# Mutating a minibinder against an N-acetyltransferase domain-containing protein

Target, possibly one domain of the full protein: MTEPPRKSELPRTPELRIRAATPADLDTVLAFWKTAAEGTSISDDRDGVERLVGRDPEALLVAELDGELVGTVIAGFDGWRCHLYRLAVHPERRRRGIGSVLLAAAEERFVRLGGRRGDAMVLVRNETAHHAWRAAGYQPEEKWRRWVKPLAEVSE

Starting binder: MTVEVRPDGEVVVRIRHDKPFLSAREKYRTRAAAVRVARRYLPDIRTVAVEYTYRSRGTVLVEVTAR

The predicted pose of the binder on its target:
Amino acid sequence: MTEPPRKSELPRTPELRIRAATPADLDTVLAFWKTAAEGTSISDDRDGVERLVGRDPEALLVAELDGELVGTVIAGFDGWRCHLYRLAVHPERRRRGIGSVLLAAAEERFVRLGGRRGDAMVLVRNETAHHAWRAAGYQPEEKWRRWVKPLAEVSE
Amino acid sequence: MTVEVRPDGEVVVRIRHDKPFLSAREKYRTRAAAVRVARRYLPDIRTVAVEYTYRSRGTVLVEVTAR
């Protein structure tokens, strides 16, 4: 029978860590998005995210709370424009500033790379996200609509 | 601030802020300061990795690894 831990040996207060994802994280990130992100994306397959991280090792940021993945953001810089994708926080960990911490890290990256404006696509029906983005200093642009065309045609 | 030079040539700079949140600008300045220090030990930095740790006492530890 093990002795109970002394008070000085109790588990530390949880720590939130923000870092770039590595290839070893990608399966966990993809699984996380299925439960924590809204909408579907053709670009969320393993090959697509692997290419992102391979071309830009600092683009995909993860938040870990005591080793558990609790948030992500893609700070995408295409050499010209700054795009935010997949800002997601574990549903049971929301309203704890995790999203704000992730955004600040992404925005630091954009500023360092010479970016002057960040943008994000936010689902029209996601009222909670609209409030969060506005609180983070973003404004909706209601004049625009995204136009899309599939480029990869052969379906398997 | 602490600096660690590892046997494999990596240089790790750790900077502590006694505040619960760092703005993008504060993160930028902190990273830049850490890189300047790291360059004294590794003049030809090829990559920089940054990790932020937020602690319950309202501190943020910034760890910059240069290689």

Every structure and binding outcome here is a computer prediction, not a laboratory measurement.

## 1. L22F + R31L + E51F

In the starting binder, our reference, Leu22 grazes target Ala104, Arg31 lies against the like-charged target Arg112, and Glu51 forms a salt bridge with target Arg17. Is this mutant an upgrade for binding?

Prediction: No, it is a large downgrade.

No reliable bound structure emerges. Losing the salt bridge may hurt, but any of the three mutations could be responsible.

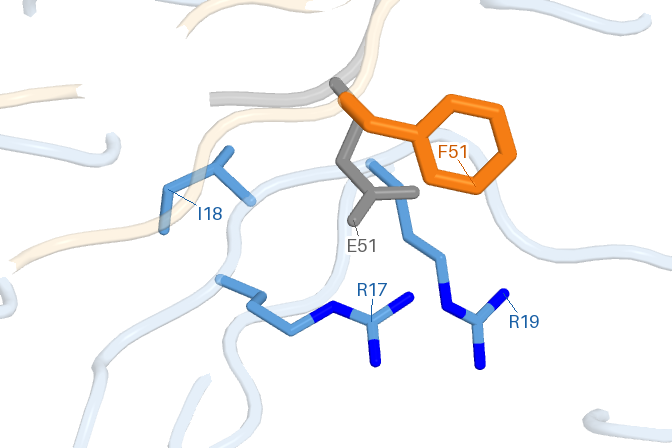
E51F overlaid on the earlier design's pose near target Arg17, Ile18 and Arg19, with the old side chain gray, the new orange and target residues blue. The close-ups each come from a single predicted structure, whose polar contacts are dashed; the text follows the consensus of the predictions, so the two can differ.

## 2. K27V + V50Y + Y52F

The binder's helical Lys27 touches target Ala104, Ala105 and Glu108. Its Val50 brushes target residues 18–20, while Tyr52 packs against target Ile18 and hydrogen-bonds with it, backbone to backbone. Does this mutant bind more tightly or more loosely?

Prediction: Far more loosely.

The model cannot place it with confidence, leaving the cause unresolved.

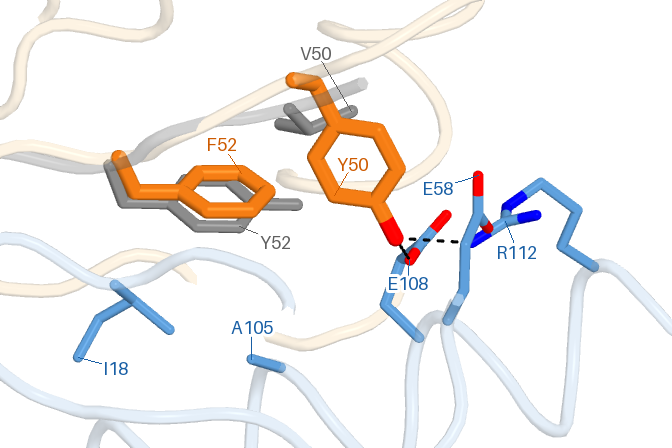
Y52F and V50Y with target Ile18, Glu58, Ala105, Glu108 and Arg112.

## 3. K27Q

Now only Lys27 changes, facing those two alanines and Glu108 on the target helix. Would the complex be more or less stable?

Prediction: Much more stable. This becomes the reference.

Gln27 keeps target Ala104 and Glu108 but leaves Ala105, and binder Tyr54 loses its packing on target Leu16. The contacts do not explain the gain. Perhaps a shorter, neutral side chain fits better beside the alanines, despite the nearby negative charge.

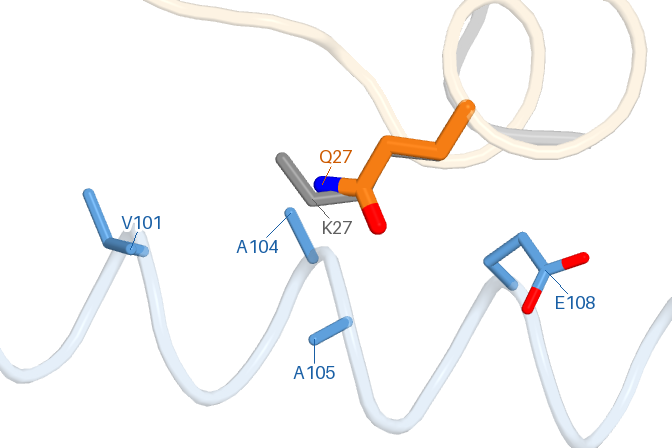
K27Q with target Val101, Ala104, Ala105 and Glu108.

## 4. D8N + V50T + T53I

Binder Asp8 has no lasting target contact, Val50 skims target Ile18 and Arg19, and Thr53 rests on target Glu15 and Arg17. Do these mutations reduce affinity?

Prediction: No, they raise it. All three carry forward.

The new residues keep the same partners, while binder Tyr28 and Tyr52 pick up packing on target Val111 and Ala105, respectively. The binder may sit more snugly, though no single mutation can be credited.

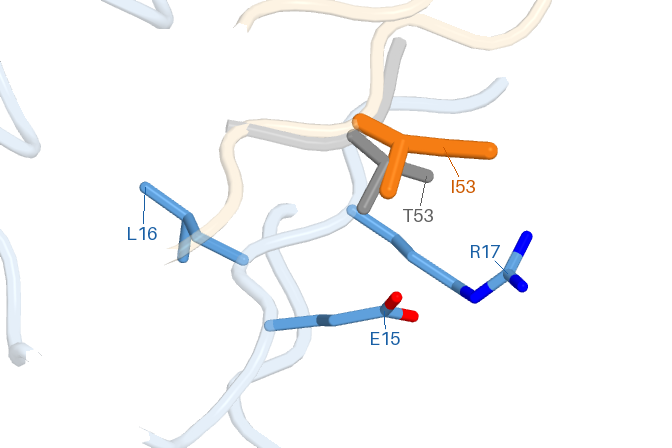
T53I with target Glu15, Leu16 and Arg17.

## 5. R57D

Arg57, in a binder loop, makes no steady contact with the target. What is the likely effect of reversing its charge?

Prediction: No real change, so the reference stays.

Asp57 is equally detached, which probably explains the tolerance.

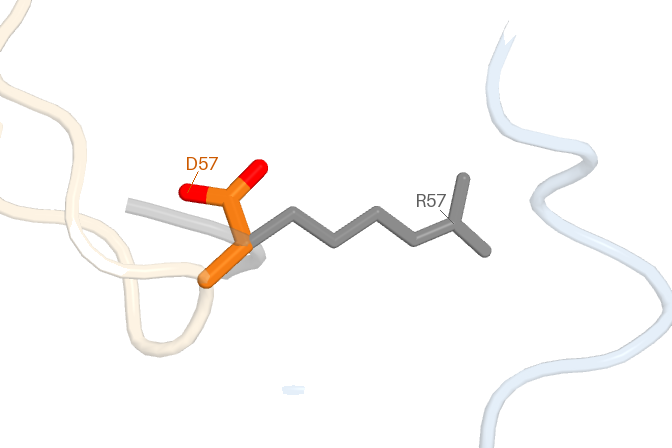
R57D, with no target residue close enough to draw.

## 6. R31M + T50L + S56R

Binder Arg31 adjoins target Arg112, Thr50 lightly touches target Ile18 and Arg19, and Ser56 rests on target Thr13. Does this combination improve on the reference?

Prediction: No, it is a major step down.

No dependable complex is found. Arg56 might crowd the target loop, and removing the like-charge pairing at binder position 31 is not enough to rescue this mutant.

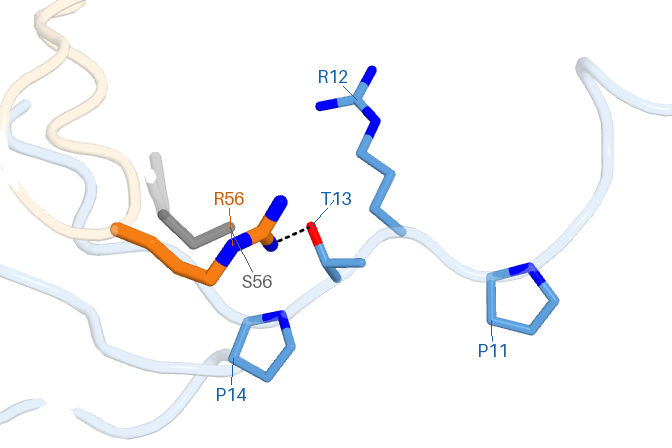
S56R with target Pro11, Arg12, Thr13 and Pro14.

## 7. Q27Y

Binder Gln27 lies against target Ala104 and Glu108. Would tyrosine tighten or loosen binding?

Prediction: It loosens binding greatly.

This mutation alone leaves the model without a convincing pose. An aromatic ring probably needs more room than the two helices allow.

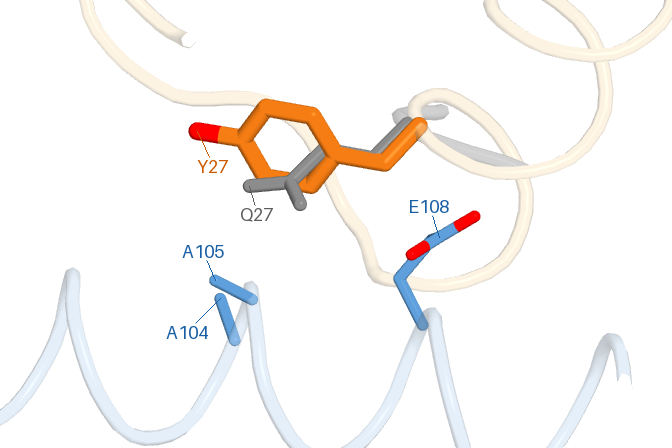
Q27Y with target Ala104, Ala105 and Glu108.

## 8. F21T + E51Q + R57K

Binder Phe21 covers target Ser100, Val101 and Ala104. Glu51 pairs with target Arg17 and touches Arg19, while binder Arg57 stays clear. Does the complex gain or lose stability?

Prediction: It loses stability.

Thr21 barely reaches target Val101, and Gln51 trades the salt bridge for a hydrogen bond. Lys57 remains free. Binder Gln27 gains a hydrogen bond to the target's Ala105 backbone, apparently too little to offset the lost hydrophobic cover and charge pairing.

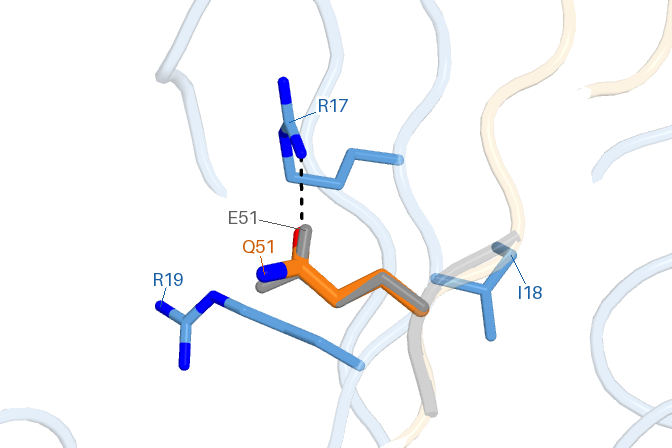
E51Q with target Arg17, Ile18 and Arg19.

## 9. A24F

Ala24, on the binder helix, meets target Glu107 and Glu108. Does phenylalanine here lower affinity?

Prediction: Yes, it lowers it.

Phe24 keeps both partners and adds target Ala104 and Val111. More contact need not mean a better fit: the ring may push the helices apart or shield the glutamates from water.

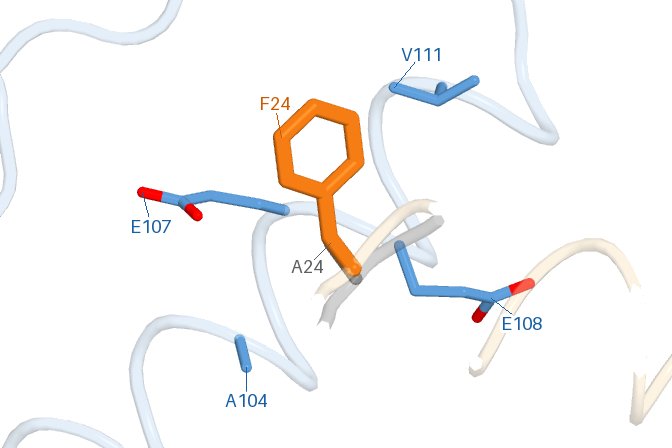
A24F with target Ala104, Glu107, Glu108 and Val111.

## 10. Y54M

Binder Tyr54 makes a backbone hydrogen bond with target Leu16 and packs against target Ile18 and Val101. What should we expect from methionine?

Prediction: A large loss in binding.

Met54 retains those contacts and also packs on target Leu16. However, binder Gln27 loses target Ala104, and binder Tyr52 loses target Ala105. The rigid tyrosine may seat the binder in a way that flexible methionine cannot.

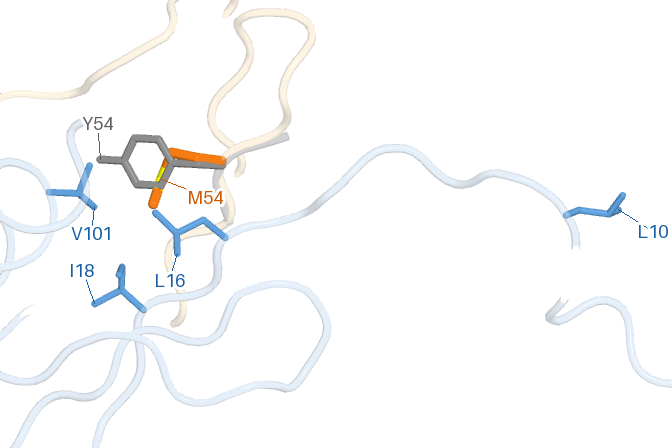
Y54M with target Leu10, Leu16, Ile18 and Val101.

## 11. I53T + S56A + R57D

Binder Ile53 touches target Glu15 and Arg17, Ser56 touches target Thr13, and binder Arg57 has no steady partner. Is this mutant an upgrade?

Prediction: No, it is a sideways move, and is not kept.

The mutated positions keep their contacts, although binder Tyr52 leaves target Ala105. Neither the isoleucine nor the serine hydroxyl seems essential.

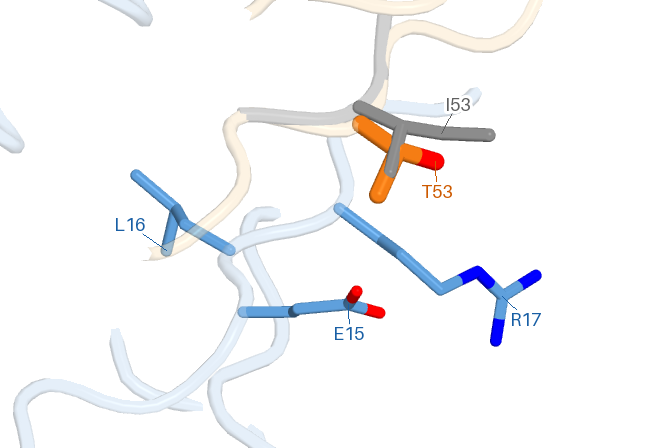
I53T with target Glu15, Leu16 and Arg17.

## 12. E51D

Binder Glu51 forms its salt bridge with target Arg17 and leans on Arg19. Does a shorter acid bind more tightly or more loosely?

Prediction: Neither; it binds about as well. Glu51 stays.

Asp51 preserves the salt bridge, while its packing on target Arg19 and binder Tyr54's on target Ile18 disappear. Charge seems to matter more than reach here.

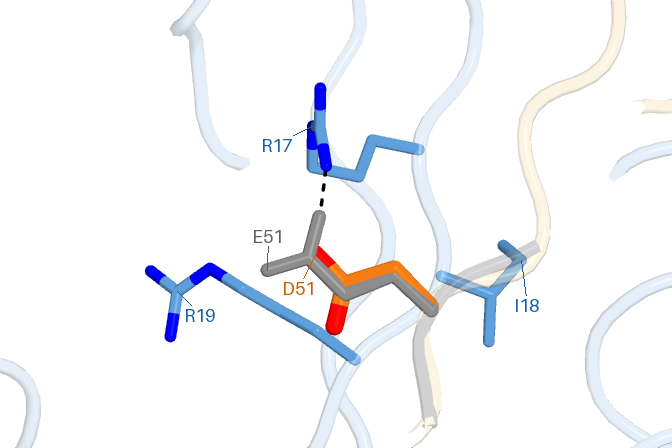
E51D with target Arg17, Ile18 and Arg19.

## 13. R16E

Arg16, on the binder's second strand, has no regular target partner. Would glutamate make the complex more or less stable?

Prediction: About equally stable, leaving the reference unchanged.

Glu16 also stays off the interface, where its charge presumably counts for little.

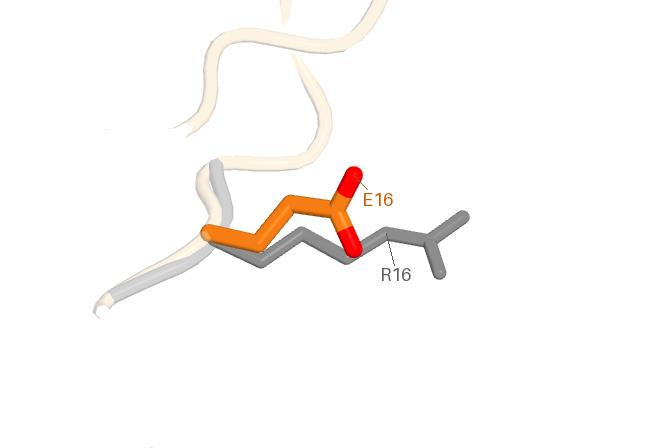
R16E, with no target residue near enough to show.

## 14. F21R + A24R + Y28R

All three binder residues face the target helix: Phe21 at its Ser100, Val101 and Ala104, Ala24 at its Glu107 and Glu108, and Tyr28 at its Val111 and Arg112. Do three arginines reduce affinity?

Prediction: Yes, sharply.

Arg21 keeps only target Val101. Arg24 touches both target glutamates and Arg28 touches target Glu108 and Val111, yet neither forms a salt bridge. The mutant appears to surrender aromatic packing without gaining charge pairs.

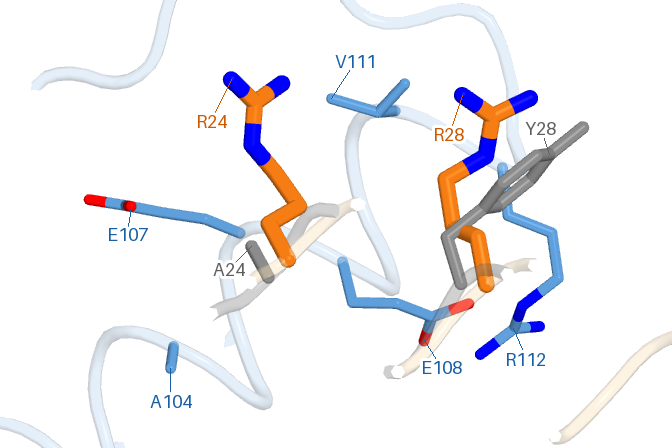
A24R and Y28R with target Ala104, Glu107, Glu108, Val111 and Arg112.

## 15. Q27A + R55H + R57D

Binder Gln27 contacts target Ala104 and Glu108, Arg55 forms a salt bridge with target Glu15, and binder Arg57 is unengaged. What is the likely effect?

Prediction: A gain in binding. This is the new reference.

Ala27 touches only target Glu108, which binder Ala24 leaves. His55 packs on target Glu15 without the salt bridge, and Asp57 grazes target Thr13. Binder Ser56 gains packing and a backbone hydrogen bond with target Pro14.

Longer strand pairing, or less bulk between the helices, could explain the gain. R57D alone was neutral earlier, but the contributions here cannot be separated.

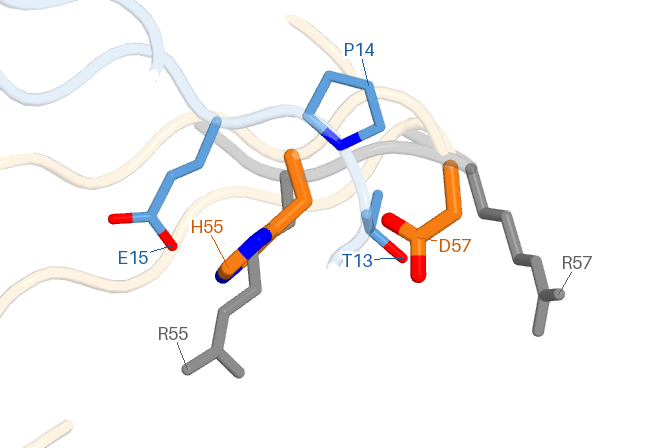
R55H and R57D with target Thr13, Pro14 and Glu15.

## 16. Y28F + E51R + Y54H

Binder Tyr28 lies on target Val111 and Arg112, and Glu51 meets target Arg17 and Arg19. Binder Tyr54 pairs with target Leu16 and touches Val101. Is this mutant a step up?

Prediction: No, it is a steep step down.

The model finds no trustworthy arrangement. Arg51 would face two target arginines, making repulsion plausible, though either tyrosine replacement could contribute.

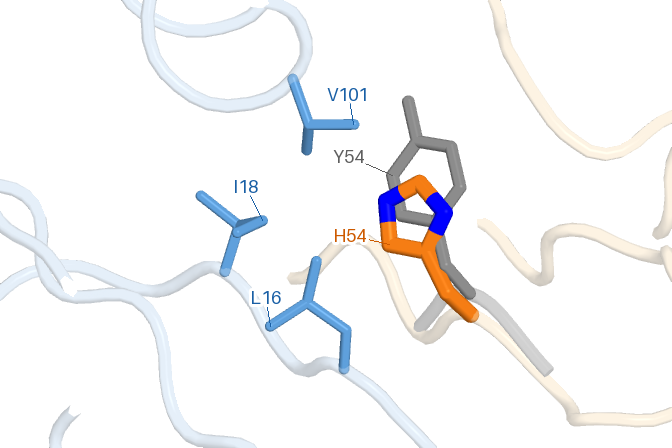
Y54H overlaid on the earlier design's pose near target Leu16, Ile18 and Val101.

## 17. Y52L + I53L + Y54F

Along the binder's third strand, Tyr52 contacts target Ile18 and Ala105, Ile53 contacts target Glu15 and Arg17, and Tyr54 contacts target Leu16 and Val101. Will binding be tighter or looser?

Prediction: Much looser.

Leu52 loses target Ala105, and Leu53 swaps target Glu15 for Pro14. Phe54 adds packing on target Leu16 and Ile18 and a backbone bond to Glu15. Meanwhile, binder His55 shifts to target Arg12 and Pro14, and binder Ser56 lets go of Pro14. Hydrophobic replacements seem to have disturbed the strand's alignment.

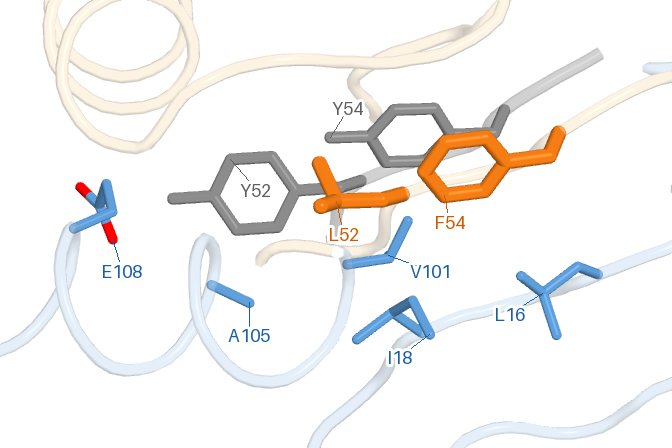
Y54F and Y52L with target Leu16, Ile18, Val101, Ala105 and Glu108.

## 18. A24V + R31M + Y54R

Binder Ala24 touches target Ala104 and Glu107, Arg31 touches target Arg112, and Tyr54 touches target Leu16 and Val101. Would the mutant complex be more or less stable?

Prediction: Far less stable.

Its placement is too uncertain to read contacts. Putting Arg54's charge into a hydrophobic patch is one likely cost among the three changes.

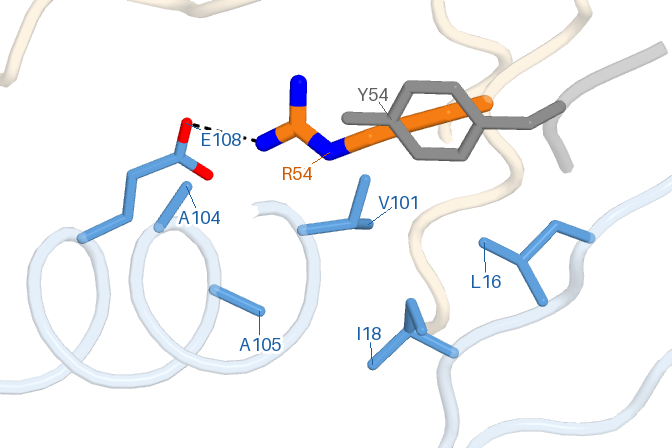
Y54R with target Leu16, Ile18, Val101, Ala104, Ala105 and Glu108.

## 19. E63Q

Glu63, on the binder's fourth strand, only just reaches target Arg17. Does neutralizing it reduce affinity?

Prediction: No, affinity is about the same, and Glu63 stays.

Gln63 loses that glancing contact, which probably contributed little.

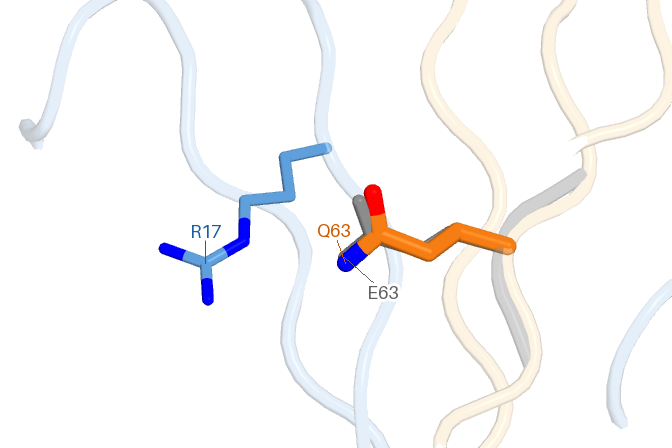
E63Q with target Arg17.

## What this target wants from a binder

The best design is mutant 15, carrying D8N + K27A + V50T + T53I + R55H + R57D relative to the start. Its modelled interface is confident, and its predicted binding is far better.

Final binder: MTVEVRPNGEVVVRIRHDKPFLSAREAYRTRAAAVRVARRYLPDIRTVATEYIYHSDGTVLVEVTAR

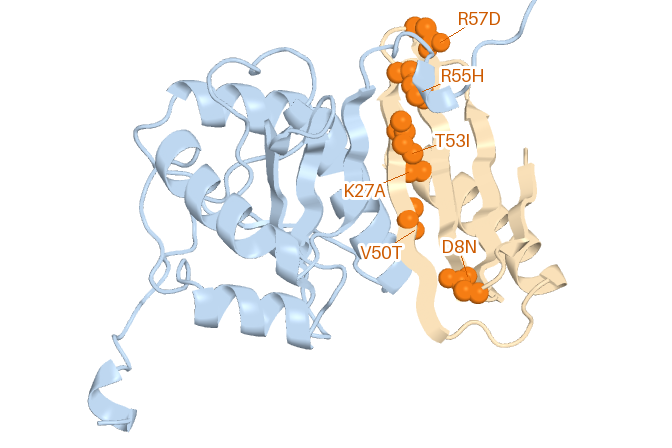
The final complex, with the target pale blue, the binder pale orange and side chains that differ from the start as orange spheres.

The predictions favor a binder strand whose positions 52, 54 and 56 make backbone hydrogen bonds with target Ile18, Leu16 and Pro14. They favor keeping Tyr54, probably Tyr52, and an acid at 51 facing target Arg17. Binder position 53 accepts isoleucine or threonine, and the salt bridge from position 55 appears dispensable.

Against the target helix, they favor alanine at binder position 24 and alanine or glutamine at 27, flanked by Phe21 and Tyr28. Those two rings and Arg31 were changed only in combinations, all predicted to bind worse, so their individual importance is uncertain.

Avoid aromatic bulk at binder positions 24 and 27 and, more tentatively, positive charge at 51 or arginines in place of the aromatic contacts. Charge changes at binder positions 16, 57 and 63 make little predicted difference on their own.